# Replacements in a minibinder against an ArsR family transcriptional regulator

Target, an ArsR family transcriptional regulator: MSDYLEKRVKPIRRAIILGFLERSKAYTSNADILMSVINGTPDGVTAYYSEVVEDLRWLEEKGYVVLNGLNTIVVEATPAGRRIARRENVDPGIARDTPEV

Starting binder: NEKEKREFDLRQLLYAFQNYLRRAKRQGGASEEQKKSYAKLIVNNYDVSDIFSFLLFVMKNSKDKEEVKLAKKLYKLLKKYVKEEGFEEEEEEQ

Backbone model:
Amino acid sequence: MSDYLEKRVKPIRRAIILGFLERSKAYTSNADILMSVINGTPDGVTAYYSEVVEDLRWLEEKGYVVLNGLNTIVVEATPAGRRIARRENVDPGIARDTPEV
Amino acid sequence: NEKEKREFDLRQLLYAFQNYLRRAKRQGGASEEQKKSYAKLIVNNYDVSDIFSFLLFVMKNSKDKEEVKLAKKLYKLLKKYVKEEGFEEEEEEQ
């Protein structure tokens, strides 16, 4: 179960996050919007708010996003994160393909 | 399809507001300052005319009464913030 989470679920969620940020104005969004995007995407993955935050911390540690705020977590993609979203770079912790809807 | 992506994104803003309200409720409710901060994020990062048009569309056309209520709440919150910003200087949040 944890192997499935690490190898399938988390990489898909992270890809959805970066993909959405790439199409967002100033490449910026927030954790509540990102949770909605993940749960609305038809790949069958879902996330609780705490799981979205875990993925965001992972992305921040890797240098793909910058996080700010406490009650509303603002998320901005970095150039490195944008390169992942545009498939100009790869990371095994991030799925290579995500559906748009 | 760019139009479908835009409609998906606008609909996610509505449901993100529902997620925000649910989370805030578990934490004792959202203060007026917290709601203002949420509204500021939306207004600063998204095309406000697109958001208002989408919310009015939902209010007129949705057969889901709870969705209509949610759209009305978000519309009022964003409109209040836009009105207040017209009287306040624009500044970054700390």
């Amino acid at each position: 179960m944890s192997d499935y989470l690490e190898k399938r679920v988390k990489p898909i969620r992270r890809a959805i996050i970066l993909g959405f940020l790439e199409r967002s104005k100033a490449y910026t969004s927030n954790a509540d919007i990102l949770m909605s995007v993940i749960n609305g995407t038809p790949d069958g993955v879902t996330a609780y708010y705490s799981e979205v935050v875990e993925d965001l911390r992972w992305l921040e540690e890797k240098g793909y996003v910058v996080l700010n705020g406490l009650n509303t977590i603002v998320v901005e993609a970095t150039p490195a994160g944008r390169r992942i979203a545009r498939r100009e770079n790869v990371d095994p912790g991030i799925a290579r393909d995500t559906p748009e809807v | 399809n760019e139009k479908e992506k835009r409609e998906f994104d606008l609909r996610q803003l509505l449901y993100a507001f529902q997620n925000y309200l649910r989370r805030a409720k578990r934490q004792g409710g959202a203060s007026e300052e917290q709601k203002k901060s949420y509204a500021k994020l939306i207004v600063n990062n998204y095309d406000v005319s697109d958001i208002f048009s989408f919310l009015l569309f939902v209010m007129k056309n949705s057969k889901d009464k709870e969705e209509v209520k949610l759209a009305k709440k978000l519309y009022k919150l964003l409109k209040k913030y836009v009105k207040e910003e017209g009287f306040e200087e624009e500044e970054e949040e700390q």

All structures, and all gains, losses or ties in binding, are computed rather than measured.

## N to G at position 19

Replacing N with G at position 19 ranks lower than the parent, the best design so far and here the starting binder. Binder N19, in helix 1, only grazes target D32, M35 and S36. The variant has no reliable placement, perhaps because glycine loosens the helix here.

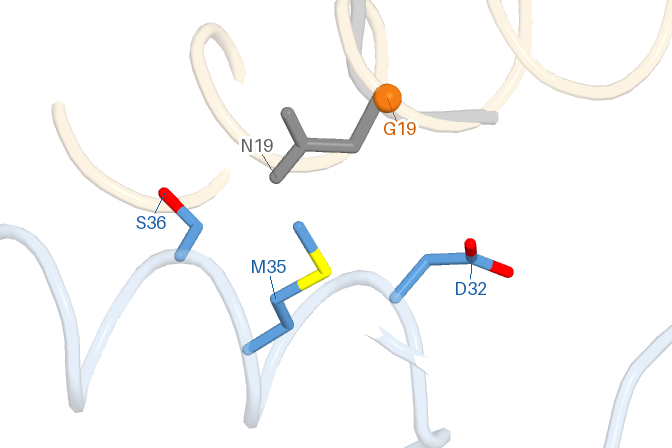
N (gray) to G (orange) at position 19, overlaid on the parent's pose, with target D32, M35 and S36 in blue. The close-ups each come from a single predicted structure, whose polar contacts are dashed; the text goes by what most predictions agree on, which may be fewer bonds.

## D to W at position 9 and R to E at position 23

With D to W at position 9 and R to E at position 23, predicted affinity is far lower. Binder D9 forms a salt bridge with target R23, and binder R23 with target D32. Losing both charge pairs probably explains why no convincing complex emerges.

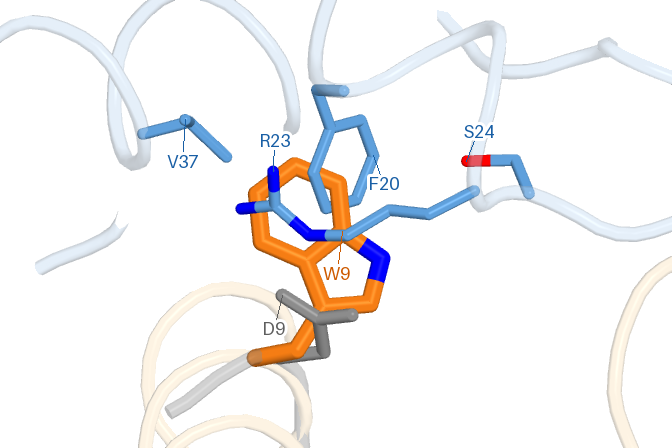
D to W at position 9, overlaid on the parent's pose, with target F20 and R23.

## R to L at position 23

R to L at position 23 ranks far lower. Besides pairing with target D32, binder R23 rests against target Y49 and hydrogen-bonds to the backbone of target N71. Leucine can supply neither polar interaction, and the variant's placement is uncertain.

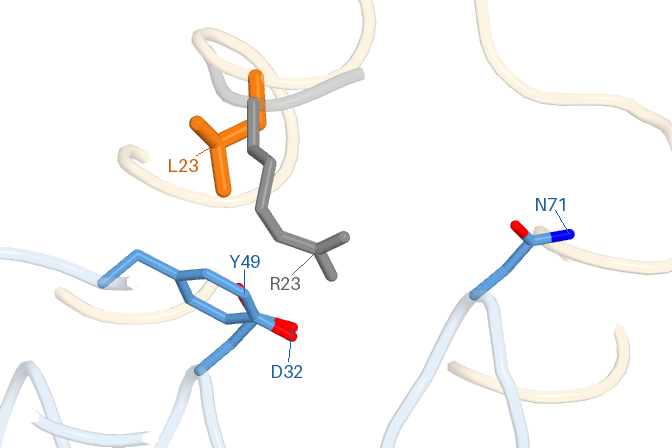
R to L at position 23, overlaid on the parent's pose, with target D32, Y49 and N71.

## K to E at position 5 and Y to E at position 38

Combining K to E at position 5 with Y to E at position 38 lowers predicted affinity. Binder K5 brushes target E100, while binder Y38, in helix 2, skims target N30 and I33. The new acids may repel nearby target carboxylates, though the modelled complex is too uncertain to tell.

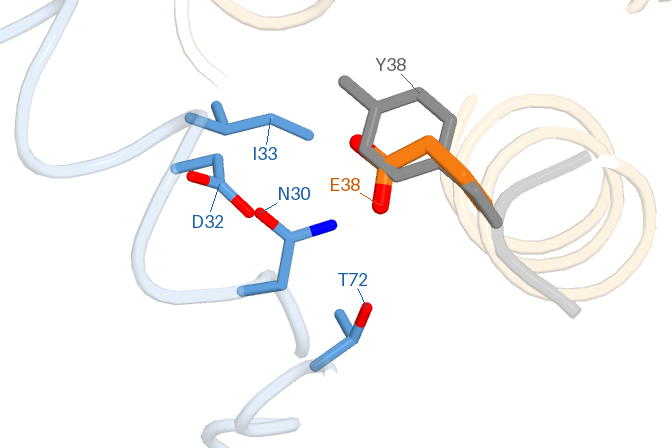
Y to E at position 38, with target N30, D32, I33 and T72.

## R to K at position 23

The design with R to K at position 23 ranks far lower. Lysine keeps the charge that complements target D32, yet no dependable pose results. Arginine's longer reach and broader hydrogen-bonding group appear to matter too.

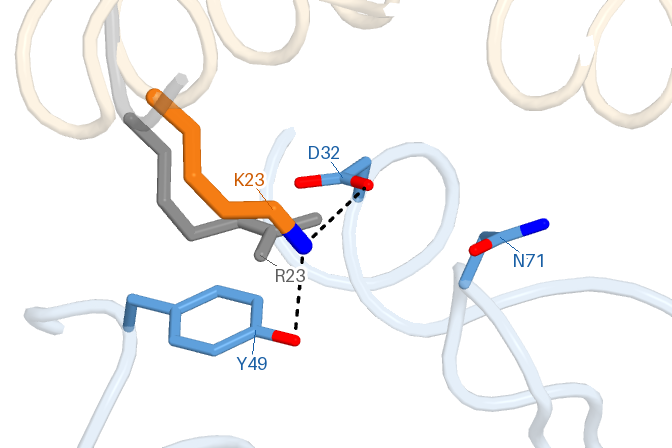
R to K at position 23, with target D32, Y49 and N71.

## D to N at position 9

Predicted affinity is lower for D to N at position 9. Binder D9 lies against target F20 and R23. Asparagine is similar in size but neutral, so losing the salt bridge is the likely cause, although the variant cannot be placed reliably.

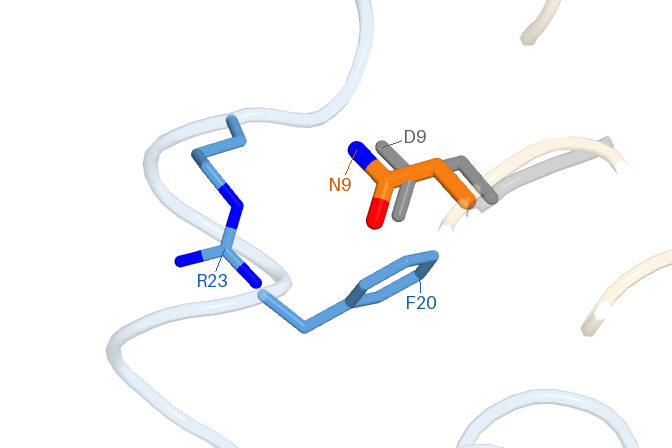
D to N at position 9, with target F20 and R23.

## D to P at position 9

D to P at position 9 ranks far lower. Proline also removes the charge facing target R23 and may additionally distort helix 1, which would explain the larger drop. No clear binding mode emerges.

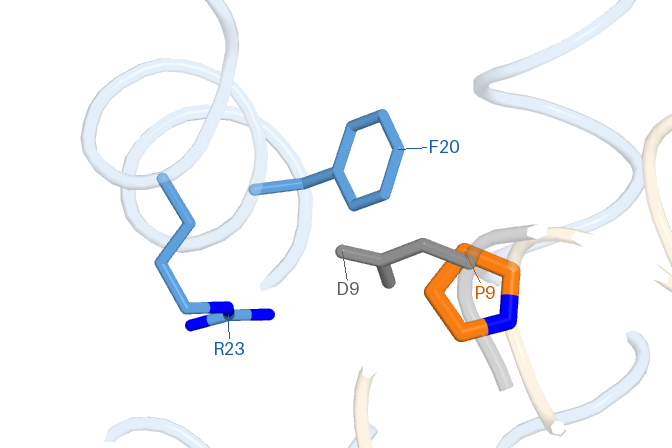
D to P at position 9, with target F20 and R23.

## S to E at position 37

Replacing S with E at position 37 ranks far higher, and this design becomes the parent. Binder S37, in helix 2, makes no lasting target contact, whereas the longer glutamate just reaches target N71 and T72. Binder Q34 now meets target N71, binder A16 meets target D32, and binder N19 hydrogen-bonds to that aspartate's backbone. The gain may reflect better overall seating more than glutamate's own light contacts.

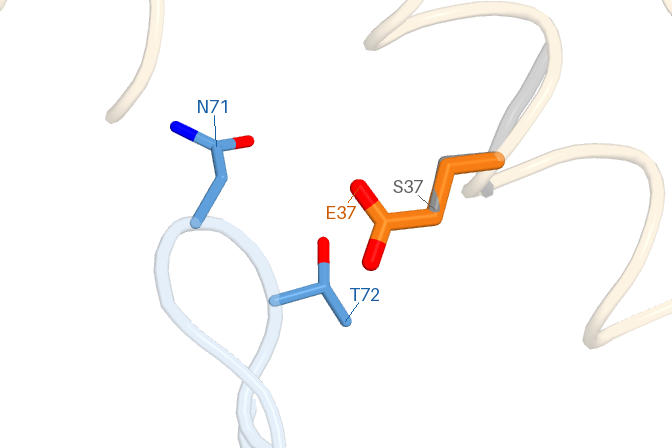
S to E at position 37, with target N71 and T72.

## D to E at position 9 and A to Q at position 16

Together, D to E at position 9 and A to Q at position 16 rank far lower. Binder A16 sits against target D32 and I33, where glutamine may not fit, while glutamate could misalign the bridge to target R23. The pose is unreliable, and the effects cannot be separated.

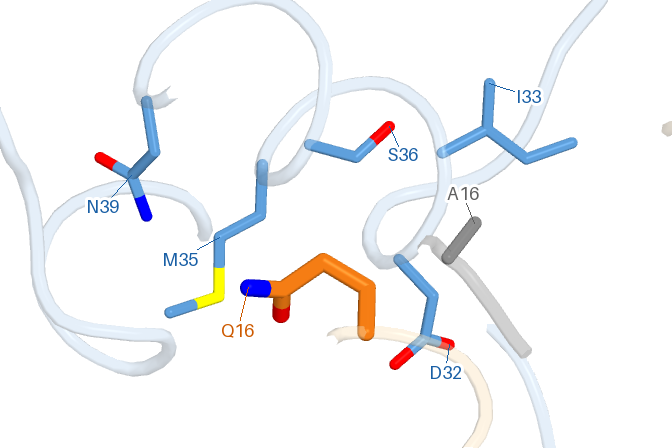
A to Q at position 16, with target D32, I33 and S36.

## R to M at position 23 and L to A at position 41

R to M at position 23 with L to A at position 41 gives far lower predicted affinity. Methionine cannot form a salt bridge with target D32, and alanine trims a side chain that rests on target T72 and V74. Either could account for the poorly defined complex.

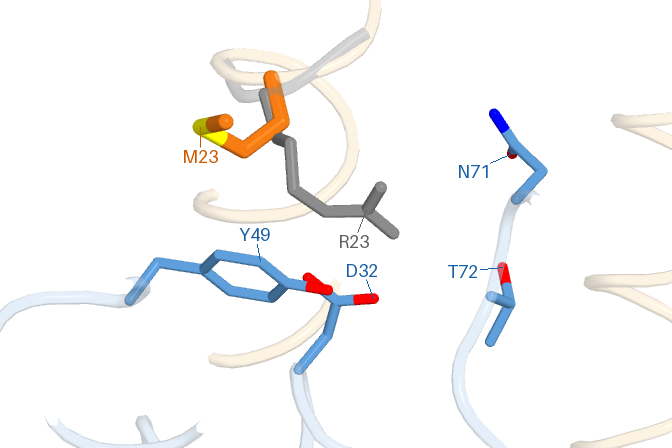
R to M at position 23, overlaid on the parent's pose, with target D32, Y49 and N71.

## L to F at position 41

L to F at position 41 ranks higher and is carried forward. Leucine, in helix 2, contacts target T72 and V74, while phenylalanine spreads across target T28, S29, N30, I33 and V74. The broad ring probably covers this largely strand-built surface better, outweighing the lost contact between binder D9 and target F20.

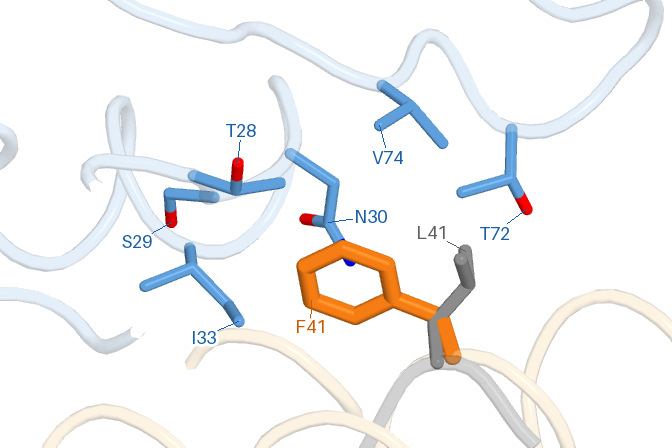
L to F at position 41, with target T28, S29, N30, I33, T72 and V74.

## L to F at position 13 and R to K at position 23

Pairing L to F at position 13 with R to K at position 23 ranks far lower. Position 13 still touches target I33. Lysine keeps the bridge to target D32 and hydrogen-bonds to target Y49, but misses the backbone of target N71. Binder N19 and N44 also lose hydrogen bonds. Lysine's earlier result alone makes it the likelier cause.

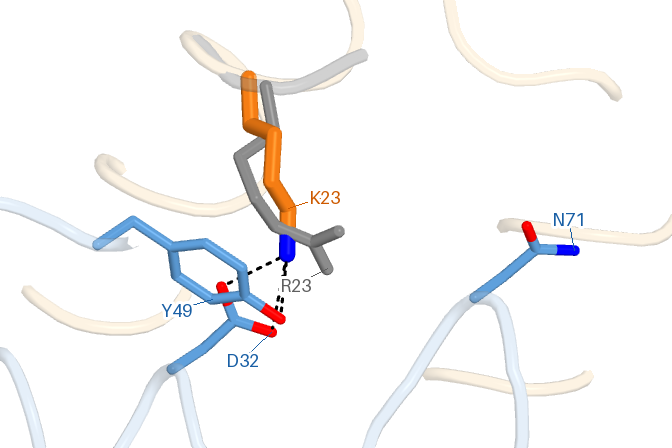
R to K at position 23, with target D32, Y49 and N71.

## E to N at position 37 and N to D at position 45

Predicted affinity is far lower with E to N at position 37 and N to D at position 45. In the current parent, binder E37 lies against target T72 and hydrogen-bonds to its backbone; the shorter asparagine does neither. Position 45 grazes target K25 and T28 either way, which points to position 37 without isolating it.

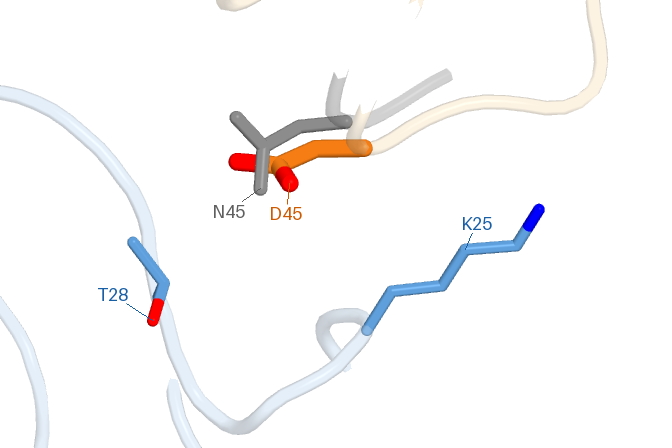
N to D at position 45, with target K25 and T28.

## Q to L at position 12

The design with Q to L at position 12 ranks lower. Leucine retains packing against target S36 and V37 and adds target F20, but the hydrogen bonds to S36 disappear, as does binder F8's contact with target G40. Extra hydrophobic contact apparently does not compensate.

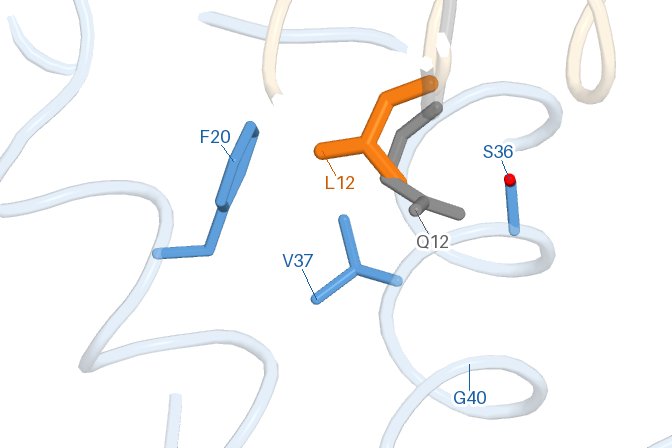
Q to L at position 12, with target F20, S36, V37 and G40.

## A to G at position 16 and R to E at position 26

A to G at position 16 with R to E at position 26 ranks higher, and both enter the parent. Glycine only skims target D32 and I33, where alanine packs, while binder N19 and Y20 now press against target D32. Position 26 has no lasting contact in either form. Removing the methyl may let helix 1 settle differently, but neither replacement can be credited alone.

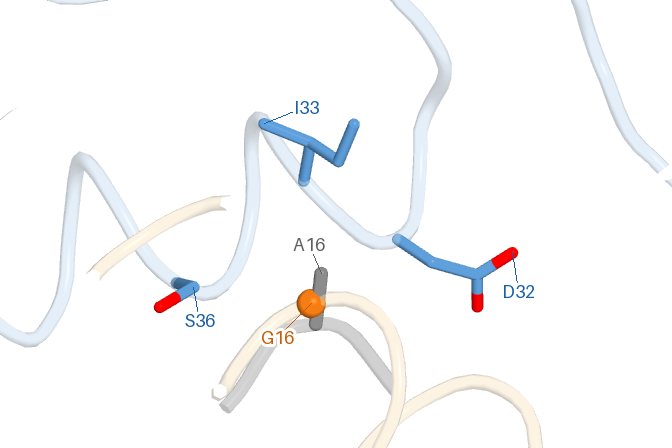
A to G at position 16, with target D32, I33 and S36.

## N to Q at position 45

N to Q at position 45 leaves predicted affinity essentially unchanged, so the parent stays. Asparagine only brushes target K25 and T28, whereas the longer glutamine hydrogen-bonds to both backbones. The contacts do not explain the tie.

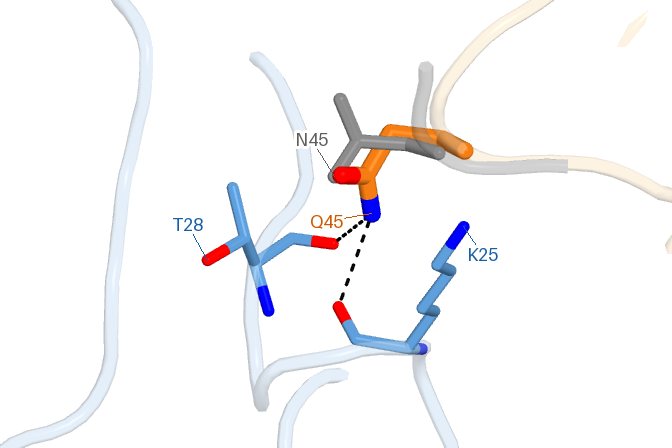
N to Q at position 45, with target K25 and T28.

## Y to F at position 20

Y to F at position 20 ranks about level with the parent and is not retained. Both rings lie against target D32, suggesting that the hydroxyl contributes little.

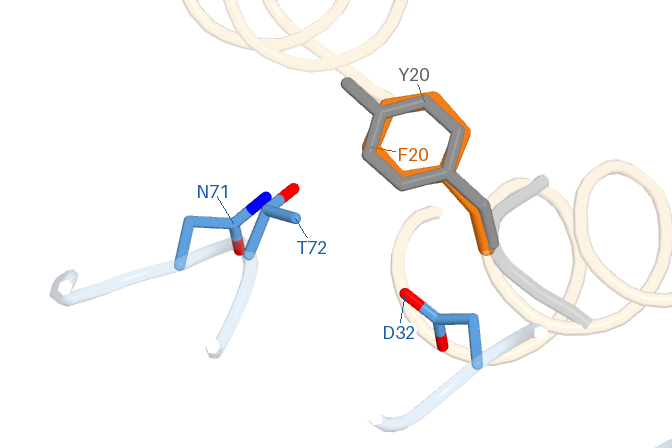
Y to F at position 20, with target D32, N71 and T72.

## The final design and what the predictions favor

The best design ranks far higher than the start. It carries A to G at position 16, R to E at position 26, S to E at position 37 and L to F at position 41.

Final binder: NEKEKREFDLRQLLYGFQNYLRRAKEQGGASEEQKKEYAKFIVNNYDVSDIFSFLLFVMKNSKDKEEVKLAKKLYKLLKKYVKEEGFEEEEEEQ

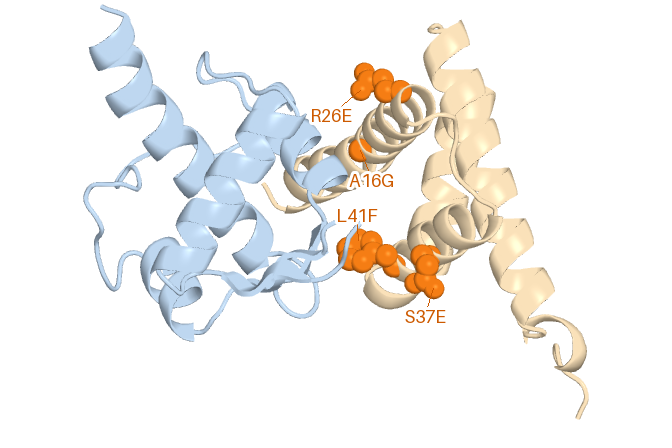
The final complex, with the target pale blue, the binder pale orange and side chains differing from the start as orange spheres.

On binder helix 1, the predictions favor aspartate at 9 opposite target R23, glutamine at 12 bonding to target S36, asparagine at 19 beside target D32, and especially arginine at 23 spanning target D32, Y49 and N71. Position 16 appears to suit a small residue, and position 20 accepts either ring tried. On helix 2, they favor glutamate at 37 near the target's N71–T72 loop and phenylalanine at 41 over its strands.

They disfavor replacing binder R23, even with lysine, removing the charge at 9, placing leucine at 12 or glycine at 19, and probably shortening the side chain at 37.